Biochemist: A lone cysteine lies on a strand at the binding site of our target, a DUF4864 domain-containing protein. The binder is a nanobody, numbered sequentially rather than by an antibody scheme.

Target: MSNEITNTDKEAIRRIIIAQIEAFKADDGIQAFLYAAPTIRQQFKSVGNFMRMVRGSYQAVYRPRSVLFGELNEMQGMPAQTVYLMAQTGEIVKAVYLMQQQPSKDWRIAGCFLMPMEEI

Starting nanobody: QVQLQESGGGLVQPGSSLRLSCAASGFDFDNYLMAWVRQAPGKGPEWVSSIIWVYGLTWYATSVKGRFSISRDNPSKTLYLQMNSLRPEDSAVYYCARGPLFGPVTGTDYRGQGTQVTVSS

The two are predicted to dock like this:
């Protein structure tokens, strides 16, 4: 099996990230929470807690005007996908999505860390 | 439960260095963003720096960039802050803090009791 992330893996990772954003846009909290890896689900404990946090703190993820994929880096065996999100205000937010492959070979989001761009 | 214990503060002269440590327990340290936050008397908390477990992913407040260095040791569940070229305005209680797995790098949900850093001539 490959020691690096394949093009098929890259496409699958992008699809999971887009699918979660689409679930947020539809206010489908159950589906949005299912794209998260078990560690995130354990931290938030419920769909309601997760969605409350996203709505309150992550408008660029909850309702992005645009999504632009950046570099995908493998760090300690866990792919880190950079994503640039344009908030409804027009501000650009840099997100780093940590991705975890499940036993089923599906990908799930194990972390999502947001920082405004210092300068564009 | 979540426990964060800071140490390494003290009274130093301007231009000095200090290294703060934070022992963490009661949660899966290896998979959390960790941060340092400081608070000077009569002021609100100020985010200083954050680090996730993935090497090379750190963030700094502009006031400390180039002078402070955040690091972590996951096997020992310890967070560090190396503070160089200390200035009187760095005087504050420094708190070790945990961020969420999904959140802004400046966000925190737990912090320790803090360690005092005083920079005075």
């Amino acid at each position: 099996m490959s020691n690096e992330i394949t093009n098929t893996d890259k496409e699958a990772i992008r699809r999971i990230i887009i699918a979660q954003i689409e679930a947020f846009k539809a206010d489908d909290g159950i589906q949005a929470f299912l794209y998260a890896a078990p560690t995130i689900r354990q931290q938030f404990k419920s769909v309601g807690n997760f969605m409350r946090m996203v709505r309150g703190s992550y408008q660029a993820v909850y309702r992005p005007r645009s999504v632009l994929f950046g570099e995908l880096n493998e760090m300690q065996g866990m792919p880190a996908q950079t994503v640039y999100l344009m908030a409804q205000t027009g501000e650009i937010v840099k997100a780093v999505y940590l991705m975890q492959q499940q036993p089923s070979k599906d990908w799930r989001i194990a972390g999502c860390f947001l920082m405004p761009m210092e300068e564009i | 439960q979540v426990q964060l214990q800071e140490s390494g503060g003290g009274l130093v002269q301007p231009g000095s260095s200090l290294r703060l440590s934070c022992a963490a327990s009661g949660f899966d340290f290896d998979n959390y963003l960790m941060a340092w936050v400081r608070q000077a008397p009569g002021k609100g908390p100020e985010w200083v720096s954050s680090i996730i477990w993935v090497y090379g992913l750190t963030w700094y407040a502009t006031s400390v960039k180039g002078r402070f260095s955040i690091s972590r040791d996951n096997p020992s569940k310890t967070l560090y802050l190396q503070m160089n070229s200390l200035r009187p305005e760095d005087s504050a209680v420094y708190y070790c803090a945990r961020g969420p797995l999904f959140g802004p790098v400046t966000g925190t949900d737990y912090r320790g009791q803090g360690t005092q850093v005083t920079v005075s001539s």

Structural biologist: The structures and outcomes I describe are computed predictions, so real binding may differ.

Biochemist: In the binder's CDR3 loop, Leu101 touches target Thr39, Ile40 and Gln43, and its backbone hydrogen-bonds to Gln43 and Cys112. My budget only covers improvements. Does Leu101Phe qualify?

Structural biologist: It doesn't; predicted binding goes down. The ring touches Ile40 and Gln43 but loses the hydrogen bonds, perhaps because its bulk displaces the backbone.

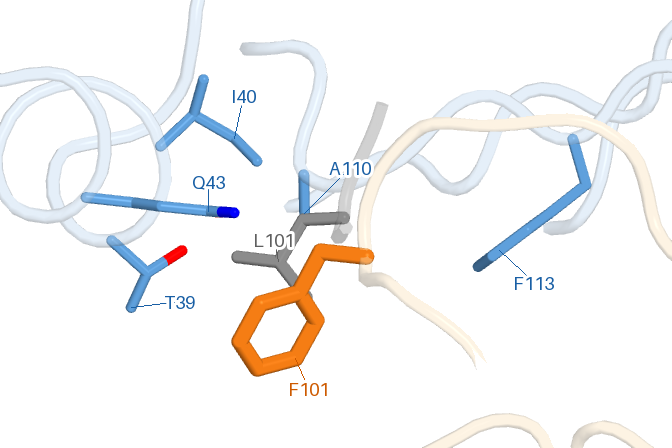
Leu101Phe, with the old side chain gray, the new one orange, and target residues including Ile40 and Gln43 blue. Dashes in these pictures mark polar contacts in a single prediction; a bond that most other predictions lack is treated as absent in the text.

Biochemist: In CDR2, Ile52 touches target Phe113, and Trp53 touches target Met78 and Leu98. Should Ile52Val with Trp53Phe go into affinity maturation?

Structural biologist: Yes; the pair is predicted to boost binding and carries forward. Those contacts survive, Phe53 adds target Gln76, and binder Asn31 and Leu57 gain contacts. Smaller side chains may let the binder settle closer.

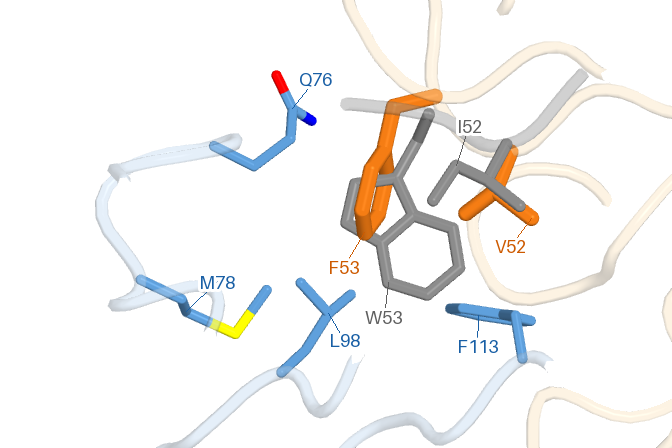
Ile52Val and Trp53Phe with target Gln76, Met78, Leu98 and Phe113.

Biochemist: Binder Phe102 sits among target residues including Phe44, Phe50 and Met53, while Gly103 pairs backbones with target Cys112 and Leu114. How does Phe102Val with Gly103Val fare against the best design so far?

Structural biologist: Far worse in the prediction, with no reliable placement. Valine probably underfills the hydrophobic pocket, crowds the strand pairing, or both.

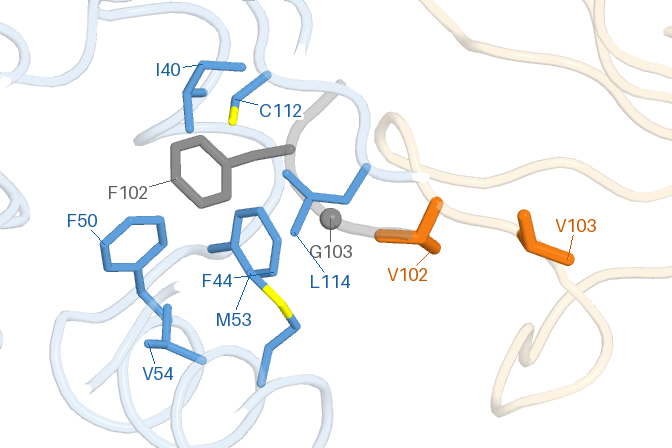
Phe102Val and Gly103Val laid onto the earlier pose, with target Phe44, Phe50 and Cys112.

Biochemist: Tyr32 in CDR1 touches target Gln43, Trp59 in CDR2 covers target Phe113 and Met115, and Leu101 meets target Ile40 and Phe113. Do Tyr32Thr, Trp59Met and Leu101His make the binder less sticky?

Structural biologist: Yes, it is modelled as less sticky. His101 hydrogen-bonds to Gln43 but loses leucine's packing, Thr32 disengages, and Met59 keeps only Met115. Reduced hydrophobic contact is a likely cause.

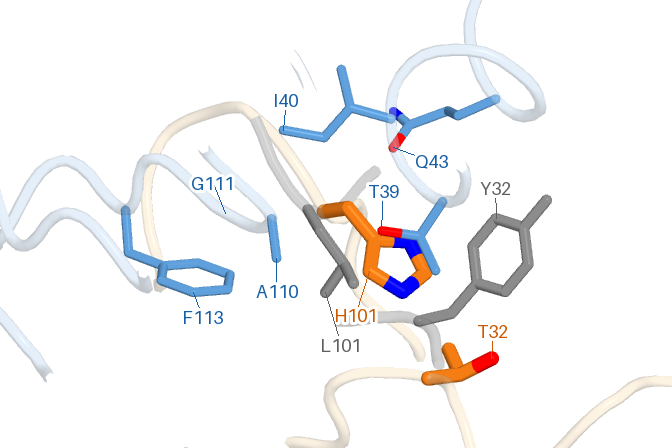
Leu101His and Tyr32Thr with target Ile40, Gln43 and Phe113.

Biochemist: Binder Asn31 touches target Thr39 and bonds through its backbone to Gln43; Leu57 meets target Met75, Val96 and Phe113. Do Asn31His and Leu57Phe, with Leu101Ser beside target Ile40, leave affinity intact?

Structural biologist: No, predicted affinity drops sharply. His31 only grazes target Met78, Phe57 shifts toward target Asn73 and Ala80, and Ser101 hydrogen-bonds without packing. Polar contacts may be poor compensation, though the substitutions can't be separated.

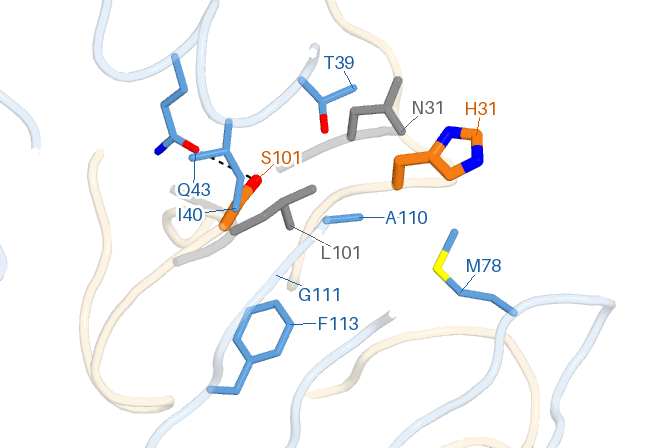
Leu101Ser and Asn31His with target Thr39, Ile40, Gln43 and Met78.

Biochemist: In CDR3, Pro100 touches target Phe44, Pro104 target Ser57 and Tyr58, and Val105 target Phe113 and Met115. Does a mutant with Pro100Val, Pro104Phe and Val105Leu merit my budget?

Structural biologist: It doesn't; computed binding falls steeply. Val100 makes little contact, although Phe104 and Leu105 still reach the target strand. Removing the prolines may loosen the loop.

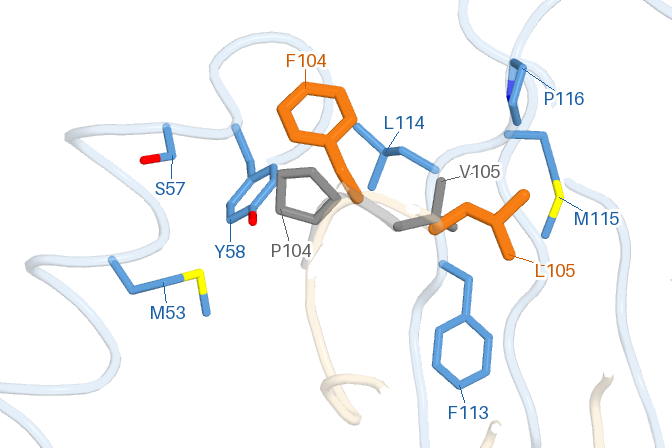
Val105Leu and Pro104Phe with target Tyr58, Leu114 and Met115.

Biochemist: Should Asn31Tyr alone go into maturation, given the asparagine's contacts with target Thr39 and Gln43?

Structural biologist: No; it is expected to undermine binding. Tyr31 lies against target Met78 instead, and binder Tyr32 also leaves Gln43, suggesting that the larger ring repositions CDR1.

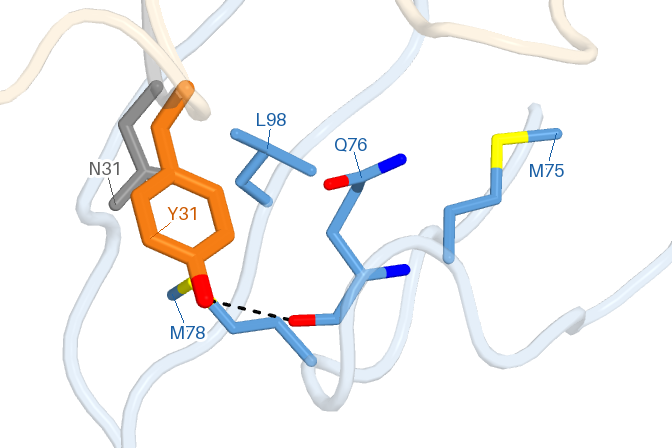
Asn31Tyr with target Met75 and Met78, the old binder laid onto the new pose.

Biochemist: Binder Gly103 and Val105 both pair with the backbone of target Leu114. How does Gly103Lys with Val105Trp fare?

Structural biologist: Much worse, by prediction, and no convincing complex forms. Bulky side chains may keep the backbones apart.

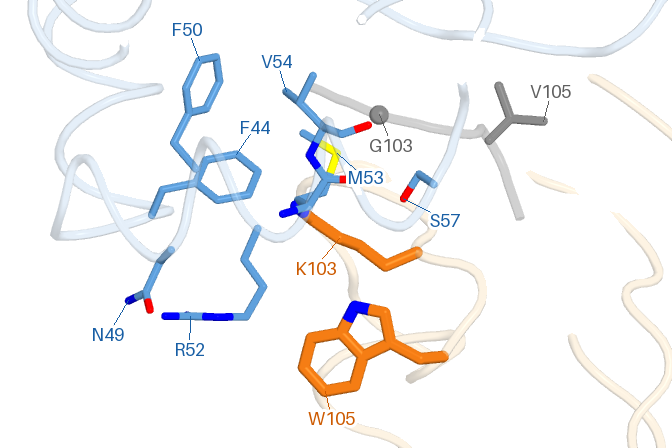
Gly103Lys and Val105Trp laid onto the earlier pose, with target Phe44, Phe50 and Met53.

Biochemist: Binder Pro104 rests against target Ser57 and Tyr58. Is the Pro104Arg mutant less sticky?

Structural biologist: No, it is predicted to be stickier, and becomes the best design so far. Arg104 hydrogen-bonds to the Ser57 backbone, while its own backbone bonds to Tyr58. Proline has no hydrogen to donate, which may explain the gain.

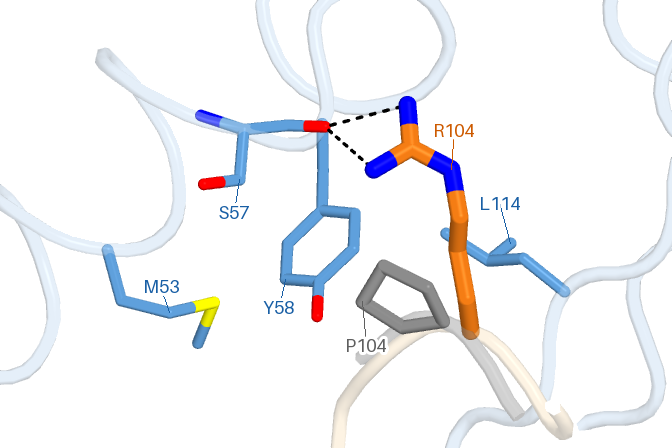
Pro104Arg with target Ser57 and Tyr58.

Biochemist: Binder Gly103 pairs with target Cys112 and Leu114. Does Gly103Arg alone preserve affinity?

Structural biologist: No, modelled affinity plunges, and the binder has no dependable position. Such close backbone pairing probably leaves room only for glycine.

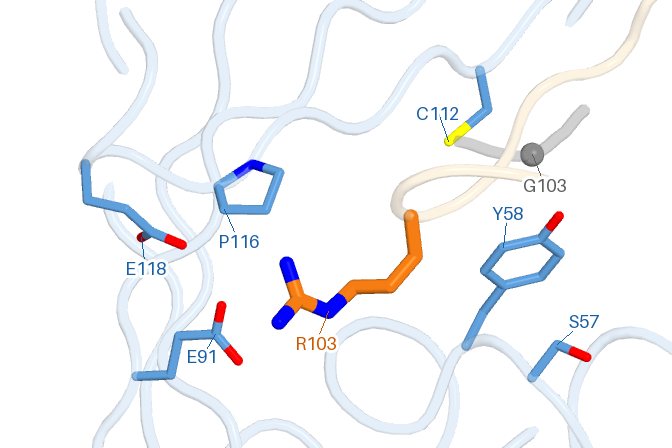
Gly103Arg laid onto the earlier pose, with target Tyr58, Cys112 and Pro116.

Biochemist: Binder Leu101 touches target Ile40 and bonds to Gln43, while Phe102 fills the pocket. Does Leu101Ile with Phe102Tyr qualify for funding?

Structural biologist: It doesn't; expected binding declines. Tyr102 gains a hydrogen bond to target Gln20 but loses target Phe24, Val54 and Val61, and Ile101 loses the Gln43 bond. Either the buried hydroxyl or branching near the backbone could be responsible.

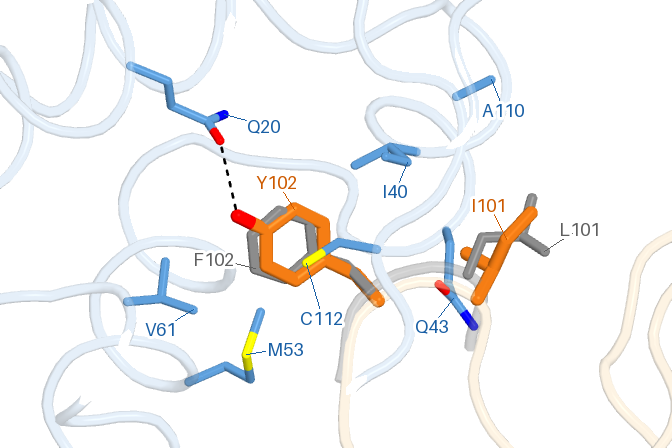
Phe102Tyr and Leu101Ile with target Gln20, Ile40, Gln43 and Val61.

Biochemist: Thr58 in CDR2 has no lasting target contact. Does Thr58Ala belong in maturation?

Structural biologist: It's optional; predicted binding is about the same, so threonine stays. Alanine makes no stable contact either, which probably explains the indifference.

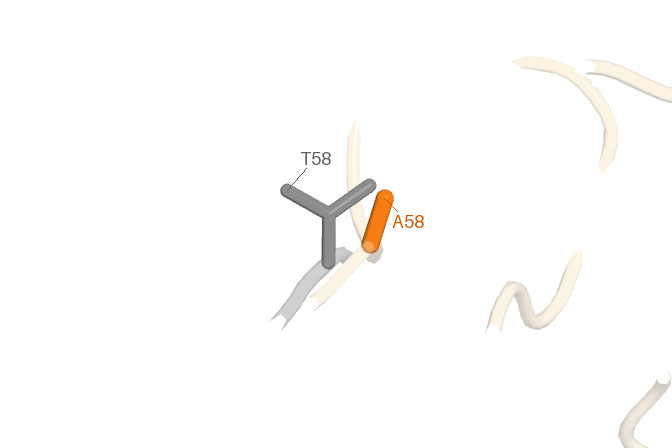
Thr58Ala, with no target residue near enough to draw.

Biochemist: Binder Phe53 touches target Met78 and Leu98; Asp28 in CDR1 and Gly107 in CDR3 have no regular partners. How do Asp28Thr, Phe53Val and Gly107Glu fare together?

Structural biologist: Better in the prediction, and all carry forward. Thr28 and Val53 make no firm contact, Glu107 brushes target Tyr58, and binder Tyr55 gains target Leu98. These contacts don't clearly explain the gain or single out a substitution.

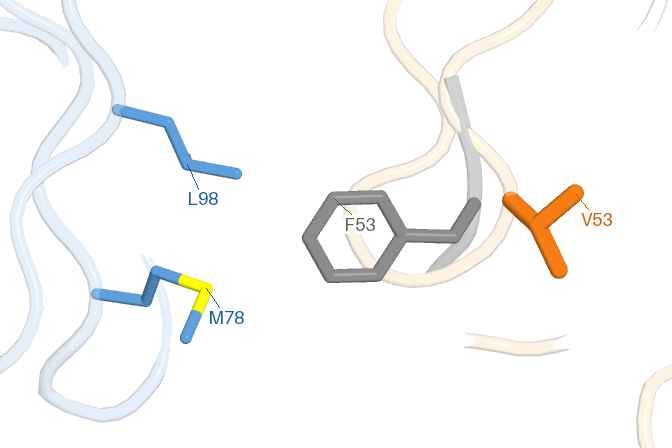
Phe53Val with target Met78 and Leu98.

Biochemist: Binder Arg104 hydrogen-bonds to target Ser57 and Tyr58. Does the reversal, Arg104Pro, reduce stickiness?

Structural biologist: Yes, it is computed to be less sticky. Proline touches target Tyr58 and Leu114 but lacks arginine's hydrogen bonds, supporting the idea that they help.

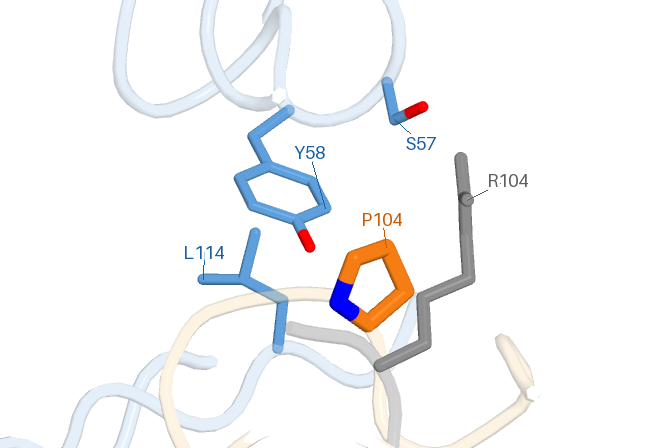
Arg104Pro with target Ser57, Tyr58 and Leu114.

Biochemist: Binder Val54 skims target Met78 and Leu98, Phe102 occupies the pocket, and Arg104 holds those bonds. Does affinity survive Val54Tyr, Phe102Lys and Arg104Thr?

Structural biologist: No, predicted affinity falls greatly, with no credible docking. Burying lysine's charge in a hydrophobic pocket is a plausible cause, though the other substitutions may contribute.

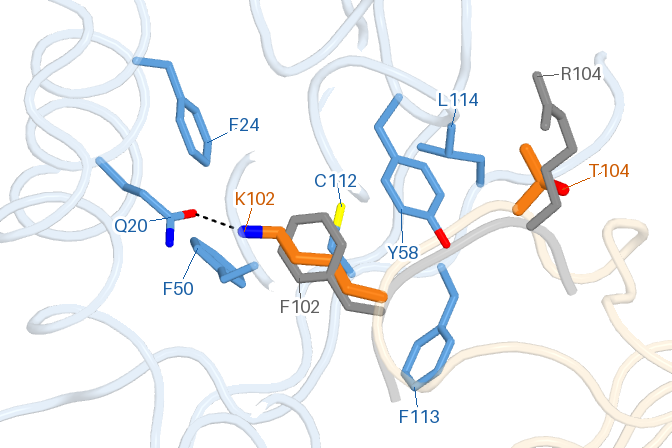
Phe102Lys and Arg104Thr with target Phe24, Phe50 and Tyr58.

Biochemist: Binder Tyr32 leans on target Gln43. Is Tyr32Met worth paying for?

Structural biologist: It isn't; modelled binding goes far down. Methionine hardly reaches Gln43. The flat ring may brace that residue, but the contact change seems small for such a loss.

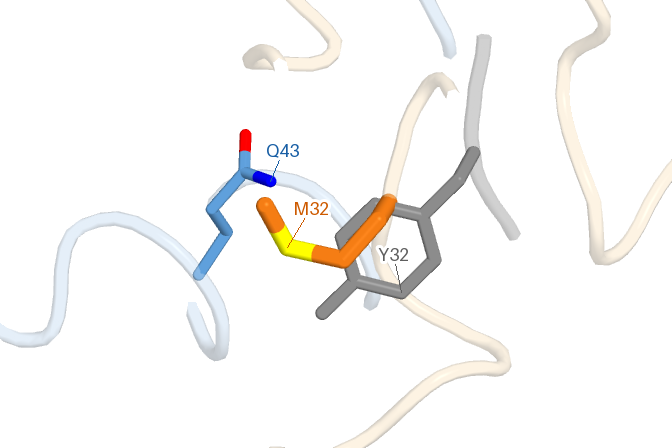
Tyr32Met with target Gln43.

Biochemist: Binder Leu33 and Val52 touch target Phe113, and Arg104 holds target Ser57 and Tyr58. Should Leu33Met, Val52Trp and Arg104Leu enter maturation?

Structural biologist: No; they are predicted to undermine binding severely, leaving no trustworthy arrangement. Tryptophan may crowd Phe113, and leucine cannot supply arginine's side-chain hydrogen bond.

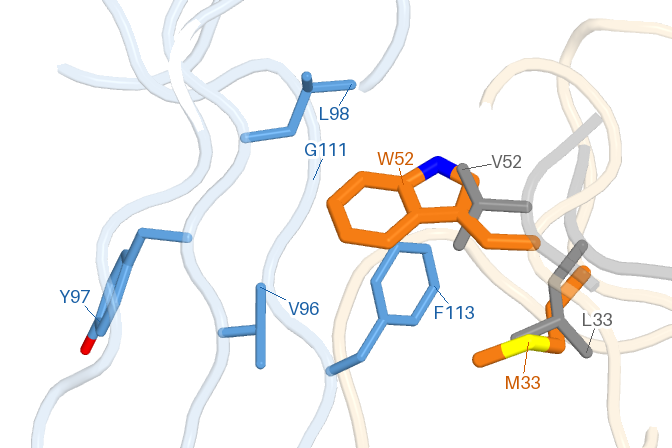
Val52Trp and Leu33Met with target Val96, Leu98 and Phe113.

Biochemist: Tyr55 in CDR2 bonds to the backbone of target Asn73 and touches target Met75, Met78, Ala80 and Leu98. How does Tyr55Lys fare?

Structural biologist: About equally in the prediction, so tyrosine stays. Lys55 trades those contacts for a backbone bond to target Gln76. New packing by binder Val54 and Trp59 may compensate.

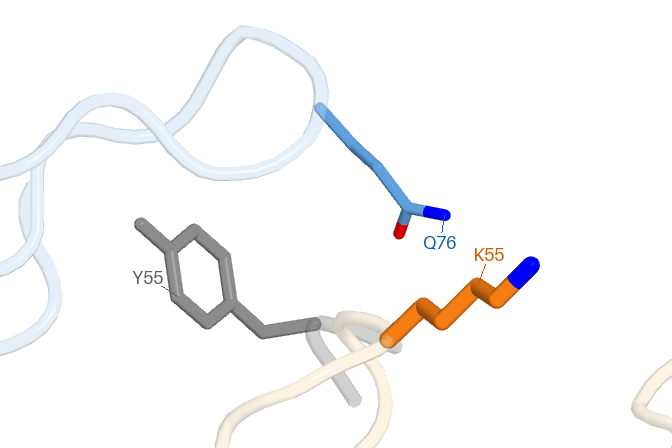
Tyr55Lys with target Gln76, the old binder laid onto the new pose.

Biochemist: Which design is best overall?

Structural biologist: The one carrying Asp28Thr, Ile52Val, Trp53Val (by way of phenylalanine), Pro104Arg and Gly107Glu. It is predicted to bind far better than the start, with a confidently modelled interface.

Its sequence: QVQLQESGGGLVQPGSSLRLSCAASGFTFDNYLMAWVRQAPGKGPEWVSSIVVVYGLTWYATSVKGRFSISRDNPSKTLYLQMNSLRPEDSAVYYCARGPLFGRVTETDYRGQGTQVTVSS

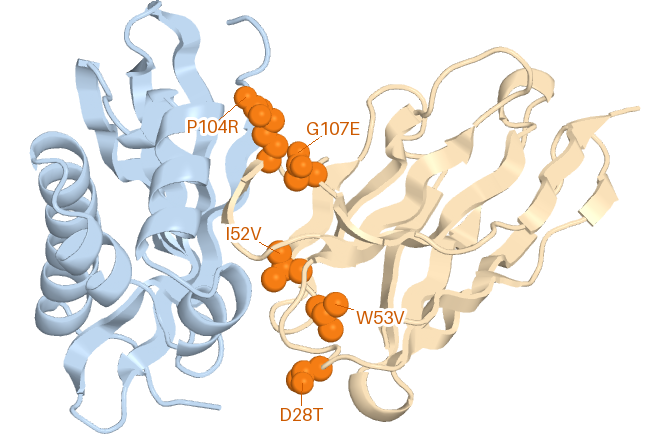
The final complex, target pale blue and binder pale orange, with side chains that differ from the start as orange spheres.

Biochemist: What does this target want from a binder?

Structural biologist: The predictions favor a CDR3 whose backbone pairs with target Cys112 and Leu114. In that loop they prefer leucine at 101, phenylalanine in the hydrophobic pocket at 102, glycine at 103, and hydrogen-bonding arginine at 104, with Val105 continuing the pairing. They also favor binder Asn31 and Tyr32 beside target Gln43, and hydrophobic residues at binder positions 33, 52 and 59 around target Phe113. Binder positions 53, 55 and 58 look more tolerant. They argue against any side chain at 103, polar or reshaped residues at 101 and 102, a ring at 31, and losing the ring at 32.